# A minibinder against the ATPase component of a bacterial ABC-type uptake system

An arginine stands out among the largely hydrophobic β-strand residues of this site, offering both a charged tip and a long aliphatic stem. It belongs to the target, the ATPase component of a bacterial ABC-type uptake system, against which an 85-residue minibinder was varied. Every structure and binding effect described here was predicted by computation, not measured.

Target sequence, possibly a single domain: MADLRAQAWQTLSGGERQRVHIARALAQSPRVMFLDEPTNHLDIHHQIEILRMVRRLDLTSIIALHDLNLAAMFCDRIVVLQAGTVAACGTPAEVLTQTLLRKVFRVEAEVSFGPEPGQPHIRFSGV

Starting binder: PSLEEILRRYLRRKFLEKAESEEPAVIAIIGKDGSEEEREKVFDIIAEVGMEVAEEIMKKKGYKGIYYIGPDGKKKIKFKKLEKQ

Modelled complex:
């Protein structure tokens, strides 16, 4: 019986379980990997840790994310969906604009850049 | 099934799930420097699947999809309400 494997899965934190899931997927030597909201239910430390791990992989990863600033920090291209349609696609800088945030996400925000060139940072100010 | 076919099936399922929630969602691509062609192909597939799902959903709501080339040179879709005739 794989009691150790079962125990390790049940006692792992969300971040630890997500890392095990990613490692299991990588054992199949994929060229493209899919991560469905891998940062959900994780604290900010583990969210950043997972995204740093994925960014270092020598493959293309497709990731569903909720946090726009994390998408801007770690992702090369993003697609914004609204009501089953593609509302915008491109680099984070091209997509995460004040206009899109107001129109699609229905929030007021300021968008600034830096310290990395072309990396937007979103400061939410209201609805 | 090919890798592209697997990708399209996964994306279709995700797009349909997000359409039901009606909340906006972000699908992101993280890739290593190098294969720009592969990243561009994956990005194109994501956009294509998204437009296909959107057309399917909007057709059920009485809209017709009209494809056009946007200012960035990329294929896009817009919707026009069908007349009941």
């Amino acid at each position: 019986m794989a009691d150790l494997r079962a125990q390790a899965w049940q006692t792992l934190s969300g971040g630890e379980r997500q890392r095990v899931h990613i490692a299991r997927a990588l054992a199949q030597s994929p060229r493209v990997m899919f991560l469905d909201e891998p940062t959900n239910h994780l604290d900010i430390h583990h969210q950043i840790e997972i995204l740093r791990m994925v960014r270092r992989l020598d493959l293309t990863s497709i990731i569903a994310l909720h946090d726009l600033n994390l998408a801007a920090m770690f992702c090369d291209r993003i697609v914004v969906l609204q009501a089953g349609t593609v509302a915008a696609c491109g680099t984070p800088a091209e997509v995460l604009t004040q206009t899109l945030l107001r129109k699609v996400f229905r929030v007021e925000a300021e968008v600034s850049f830096g310290p990395e060139p072309g990396q937007p940072h979103i400061r939410f100010s209201g609805v | 099934p090919s890798l592209e076919e697997i990708l399209r099936r996964y994306l279709r399922r995700k797009f349909l799930e997000k359409a039901e929630s009606e909340e906006p969602a972000v699908i992101a691509i993280i890739g290593k420097d190098g294969s720009e062609e592969e990243r561009e192909k994956v990005f194109d597939i994501i956009a294509e699947v998204g437009m296909e799902v959107a057309e399917e959903i909007m057709k059920k709501k009485g809209y017709k999809g009209i494809y056009y080339i946007g200012p960035d040179g990329k294929k896009k879709i817009k919707f026009k309400k069908l007349e009941k005739q």

In the starting model, the binder's first strand made backbone hydrogen bonds with target strands on either side, while two helices added side-chain contacts. Each variant was made from, and compared with, the current lead, initially this design.

## 1. Position 27

The first variant had leucine in place of Ile27, a first-strand residue that touched target Leu81. Predicted affinity was essentially unchanged, and the edit was not kept. Leucine retained that contact and the backbone bond to target Val79 while also reaching Ala64, suggesting that either isomer fitted.

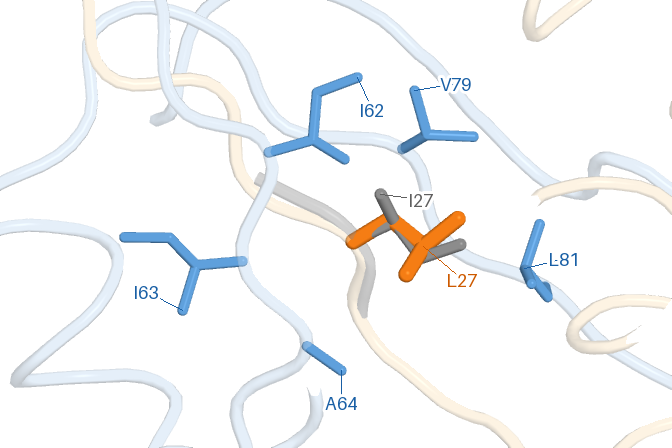
Leucine (orange) in place of Ile27 (gray), with target residues including Ala64, Val79 and Leu81 in blue. Throughout, dashed lines are the polar contacts of just the one model drawn; only those that persist from model to model count as bonds in the text.

## 2. Positions 28 and 29

Valine in place of Ala28 was paired with glutamine in place of Ile29; the original strand side chains lay against target Cys75 and Arg77, respectively. The pair was predicted to be tolerated, without displacing the current lead. Valine added side-chain contacts with target Ile63, Leu65 and Ile78, and glutamine with Thr60 and Ile62. Backbone pairing persisted and perhaps mattered more than the extra packing.

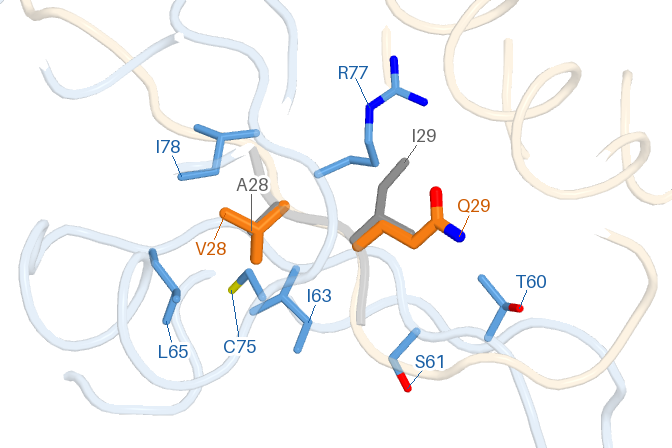
Valine in place of Ala28 and glutamine in place of Ile29, with target Ile63, Cys75 and Arg77.

## 3. Position 47

Glutamate was put in place of Ala47, a second-helix residue with no lasting target contact. Predicted affinity held level, and alanine stayed. The glutamate only grazed target Val86 and Cys89, neither of which offers a complementary charge.

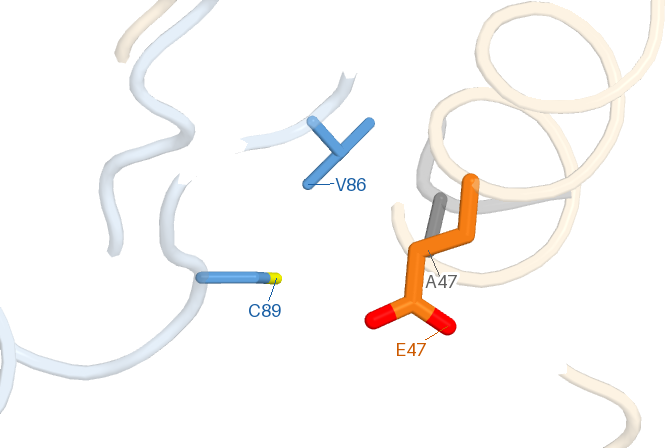
Glutamate in place of Ala47, near target Val86 and Cys89.

## 4. Position 79

This variant carried leucine in place of Phe79, a third-strand residue that made no consistent contact with the target. It was predicted to bind more weakly and was discarded. No reliable bound arrangement emerged, so contacts could not explain the result; the ring may have supported the binder's own fold.

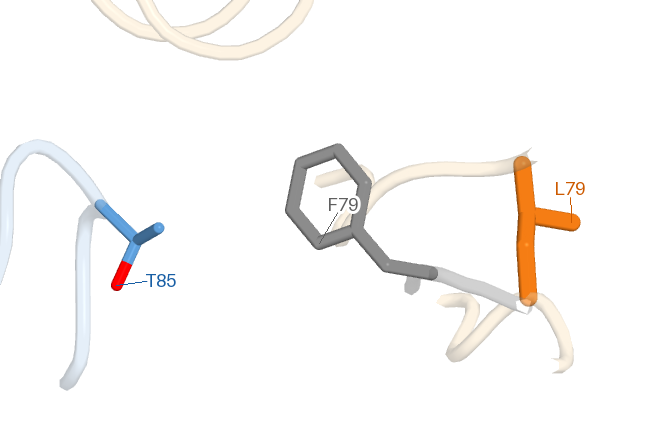
Leucine in place of Phe79, superimposed on the earlier design's pose, with target Thr85.

## 5. Positions 25, 29 and 79

Three edits were combined: glycine in place of Ala25, and alanine in place of both Ile29 and Phe79. Ala25 had paired with the backbone of target Leu81, and Ile29 with target Asp76 and Arg77, while Phe79 lacked a regular partner. The variant underperformed in silico and was dropped. Its placement on the target was uncertain. A more flexible strand or the loss of the ring could have contributed, but the effects were not separable.

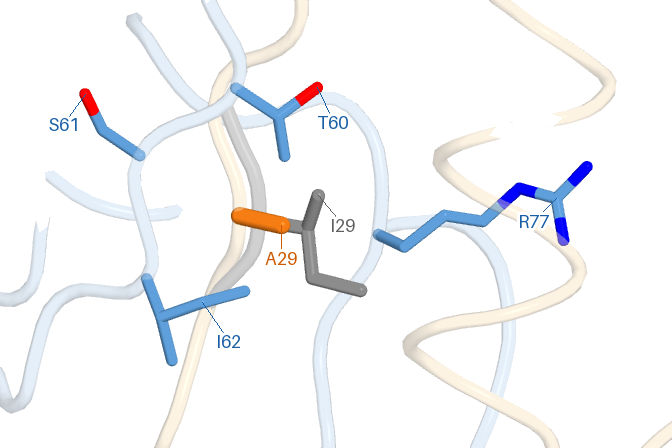
Alanine in place of Ile29, with target Thr60, Ile62 and Arg77.

## 6. Position 33

In the loop after the first strand, asparagine was put in place of Asp33, which had no stable target contact. Predicted affinity rose, and this variant became the current lead. Asparagine rested against target Asp58, so removing a negative charge near that carboxylate plausibly relieved repulsion.

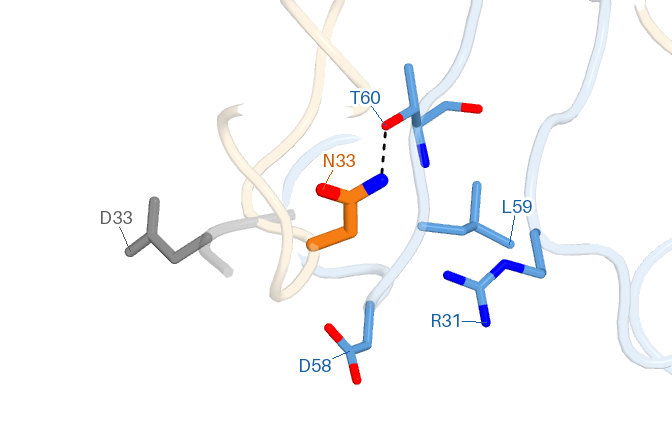
Asparagine in place of Asp33, with the old binder superimposed on the new pose, near target Arg31, Asp58 and Thr60.

## 7. Position 25

Next came leucine in place of Ala25, which met target Leu81 through both backbone pairing and packing. The variant performed comparably in silico and was set aside. Leucine kept the same partner, and its extra bulk apparently added little.

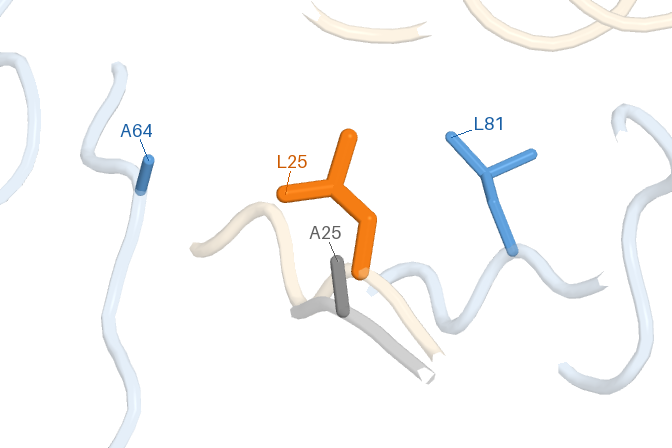
Leucine in place of Ala25, with target Ala64 and Leu81.

## 8. Positions 18, 25 and 27

Serine in place of Lys18 accompanied methionine in place of Ala25 and leucine in place of Ile27. The first-helix lysine had formed a salt bridge with target Glu37, and both strand residues had touched target Leu81. The combination was predicted to bind far more tightly, and all three edits were carried forward.

Serine hydrogen-bonded to the backbone of target Ala83 and Gly84, leucine reached target Ala64, and all three new residues contacted target Leu81. Binder Phe15 also gained target Thr85 and Val86, and binder Arg13 paired with target Asp36. A short hydroxyl side chain may have let the helix settle closer. Leucine at 27 had been neutral alone, pointing to the other edits or their cooperation, but neither was isolated.

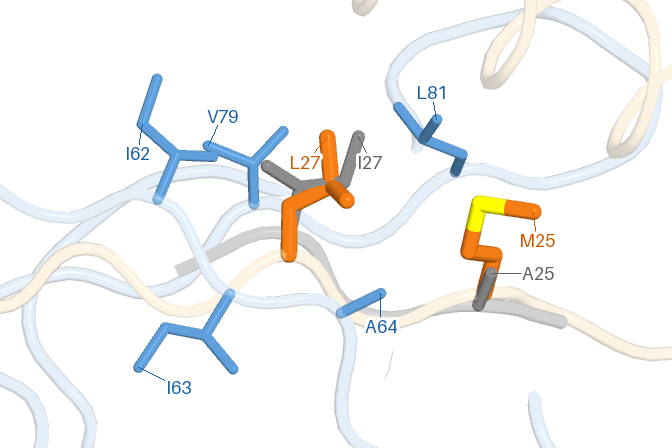
Leucine in place of Ile27 and methionine in place of Ala25, with target Ala64, Val79 and Leu81.

## 9. Position 24

Threonine was put in place of Pro24, which began the first strand against target Val104 and Phe105. Predicted affinity fell sharply, so proline was retained. Of those two partners, threonine kept only Phe105. Proline's nonpolar ring probably suited this hydrophobic patch while also restraining the backbone.

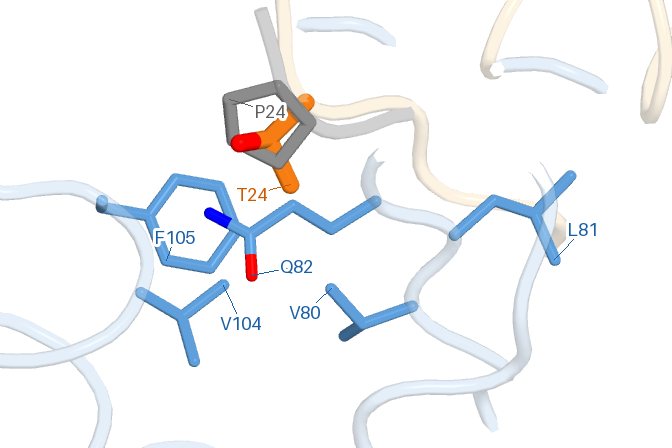
Threonine in place of Pro24, with target Leu81, Val104 and Phe105.

## 10. Position 29

Valine in place of Ile29 shortened a side chain that touched target Ile62 and Arg77. The edit was predicted to be tolerated but was not adopted. Valine lost the Ile62 contact while keeping the other and both backbone bonds, which seemed sufficient.

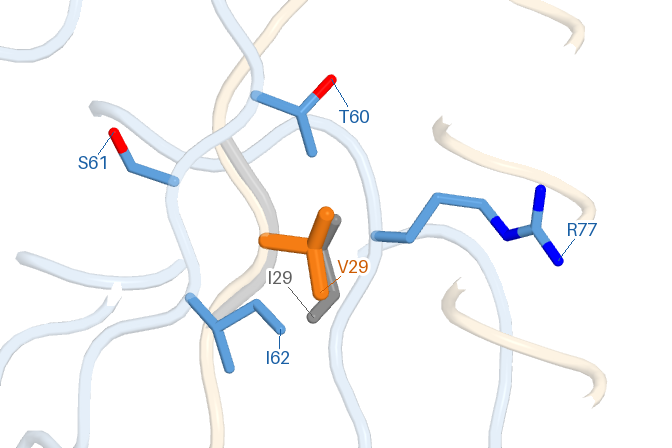
Valine in place of Ile29, with target Ile62 and Arg77.

## 11. Position 7

The first helix received phenylalanine in place of Leu7, which leaned on target Phe34. This edit was expected to reduce affinity and was rejected. The ring kept that contact and added target Ile62, but binder Asn33 lost a hydrogen bond to target Arg55, and binder Glu38 a salt bridge to target Arg31. The added bulk may have shifted the binder.

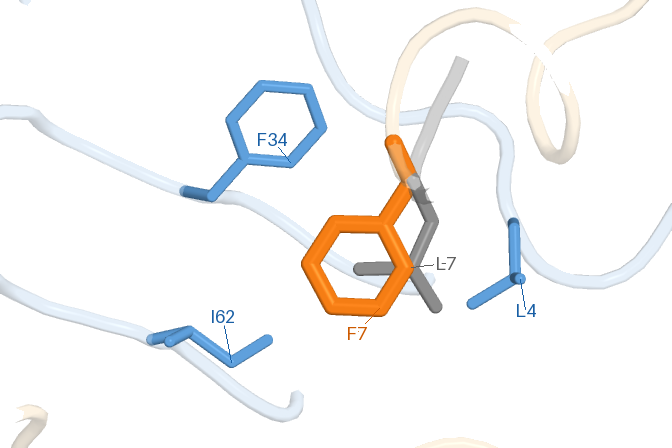
Phenylalanine in place of Leu7, with target Leu4, Phe34 and Ile62.

## 12. Position 3

Valine was tried in place of Leu3, a first-helix residue with no persistent target contact in the current lead. Predicted affinity was about the same, and leucine remained. Valine likewise found no partner, consistent with a peripheral position.

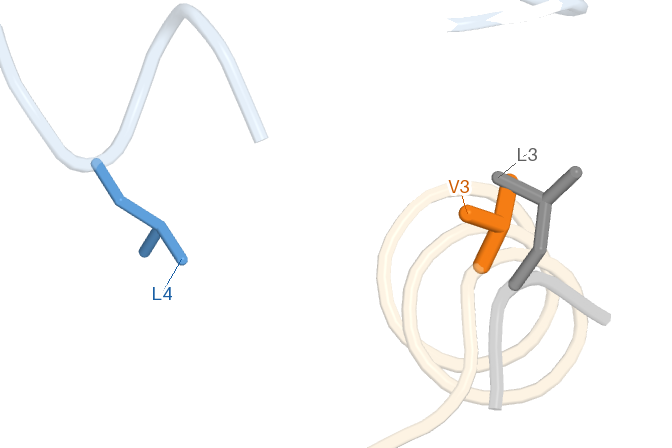
Valine in place of Leu3, with target Leu4.

## 13. Position 31

Phenylalanine was put in place of Gly31, a loop residue whose backbone hydrogen-bonded to target Asp76. The variant outperformed the current lead in silico and replaced it. The bond survived, and the new residue lay against target Arg77, whose stem and cationic group can both favor an aromatic ring. Binder Tyr10 also gained target Asp36 and Ile62, so the benefit may not have been wholly local.

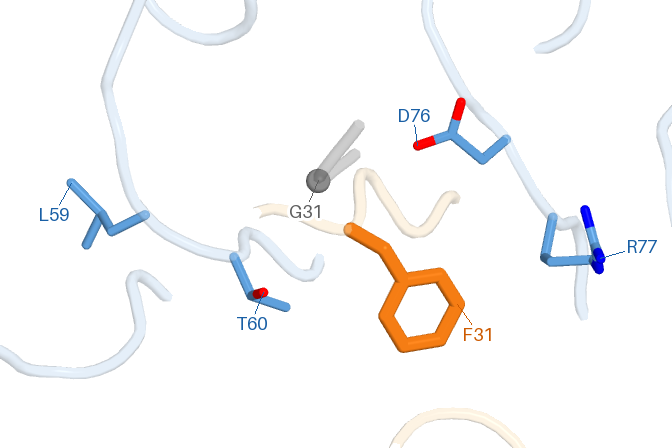
Phenylalanine in place of Gly31, with target Thr60, Asp76 and Arg77.

## 14. Positions 18 and 27

Lysine in place of Ser18 was combined with glutamate in place of Leu27. Serine had engaged target Leu81, Ala83 and Gly84, while leucine touched target Ala64. The pair was predicted to be severely damaging and was not kept. Lysine held no target contact, whereas glutamate remained against target Ala64 and paired with Val79. Both the lost serine bonds and a charge in hydrophobic surroundings were plausible causes.

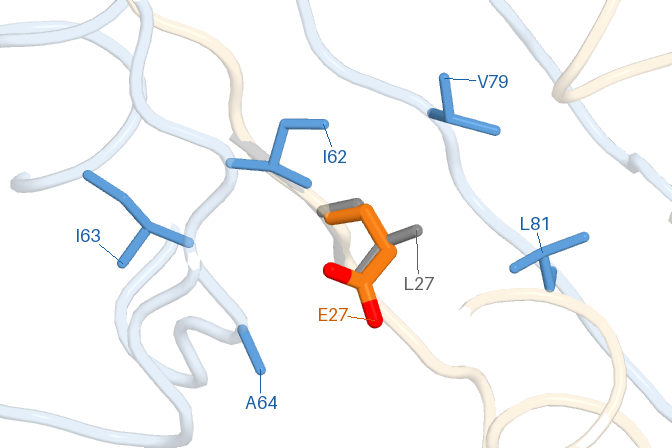
Glutamate in place of Leu27, with target Ala64, Val79 and Leu81.

## 15. Position 6

Glutamine in place of Ile6 altered a first-helix contact with target Phe34. Predicted affinity showed little change, and isoleucine stayed. Glutamine met the same ring, its methylene groups perhaps providing enough nonpolar surface.

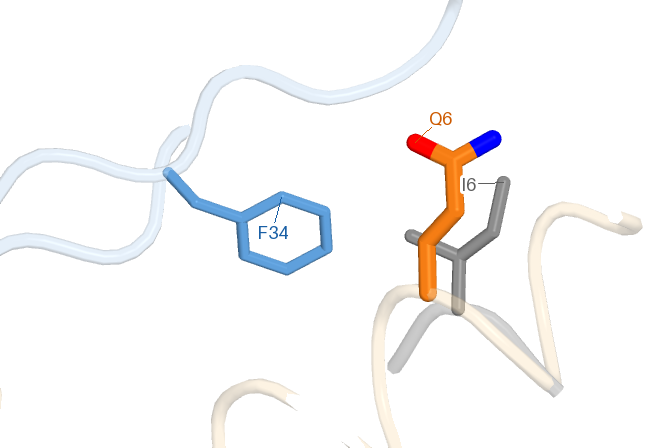
Glutamine in place of Ile6, with target Phe34.

## 16. Positions 11 and 34

Phenylalanine was introduced in place of both Leu11, in the first helix, and Gly34, in the loop. Neither had engaged the target consistently. The pair was expected to enhance affinity and became part of the current lead. Binder Phe11 reached target Ile62, and binder Phe34 covered target Arg31, Val32 and Thr60. Meanwhile, binder Phe31 exchanged target Arg77 for Thr60, and the loop gained hydrogen bonds. Greater burial of nonpolar surface probably helped, though neither ring was tested alone.

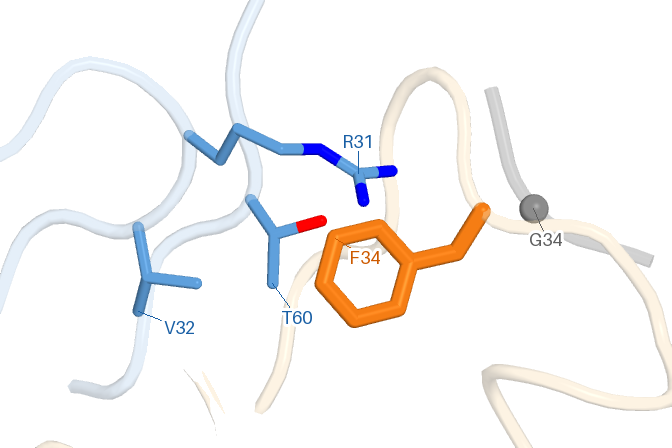
Phenylalanine in place of Gly34, with target Arg31, Val32 and Thr60.

## 17. Positions 32 and 33

Histidine in place of Lys32 came with glycine in place of Asn33. The lysine's contacts had included hydrogen bonds to the backbone of target Arg55 and Leu57, while asparagine bonded to target Asp58 and Arg31. The edits were predicted to be tolerated, leaving the current lead unchanged. The bonds to target Arg55, Leu57 and Asp58 disappeared, but the loop's backbone still held target Thr60 and Arg31, suggesting that the original side chains were dispensable here.

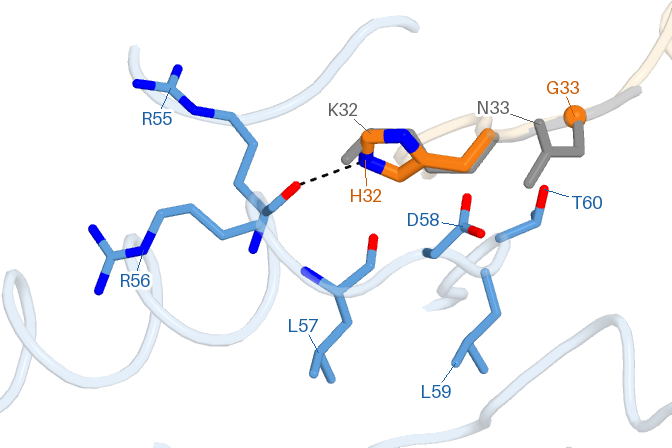
Histidine in place of Lys32 and glycine in place of Asn33, with target Arg55, Leu57, Asp58 and Thr60.

## The final design and what the predictions favor

Variant 16 was the best overall and was predicted to bind far more tightly than the start. It carried the new residues Phe11, Ser18, Met25, Leu27, Phe31, Asn33 and Phe34.

Final binder: PSLEEILRRYFRRKFLESAESEEPMVLAIIFKNFSEEEREKVFDIIAEVGMEVAEEIMKKKGYKGIYYIGPDGKKKIKFKKLEKQ

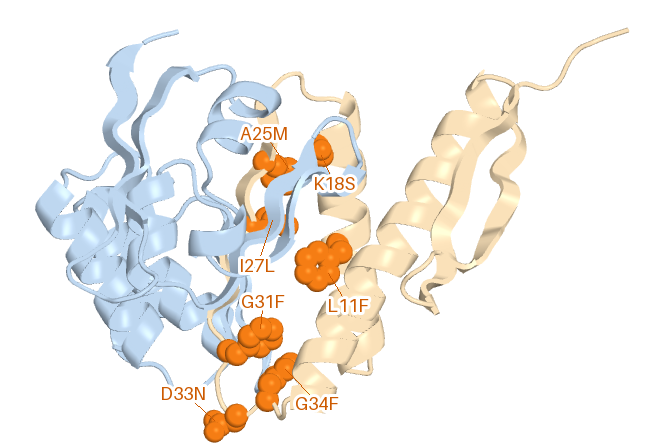
The final complex, with the target pale blue, the binder pale orange and side chains differing from the start as orange spheres.

The predictions favored a binder strand at positions 24–30 paired with the target backbone on both edges. Proline was preferred at 24, against target Val104 and Phe105. Either leucine or isoleucine served at 27, and either isoleucine or valine at 29. Around target Leu81, the favored combination was a small hydrogen-bonding serine at 18 with methionine at 25 and leucine at 27.

In the binder's loop, the models preferred an aromatic ring at 31 and a neutral residue at 33, near target Asp58. Phenylalanines at 34 and at helix position 11 were favored as a pair. Edits at 3, 6 and 47 made little predicted difference.

The predictions argued against threonine at 24, phenylalanine at 7, lysine at 18 combined with glutamate at 27, and shrinking binder Phe79, even though it lay outside the modelled contacts.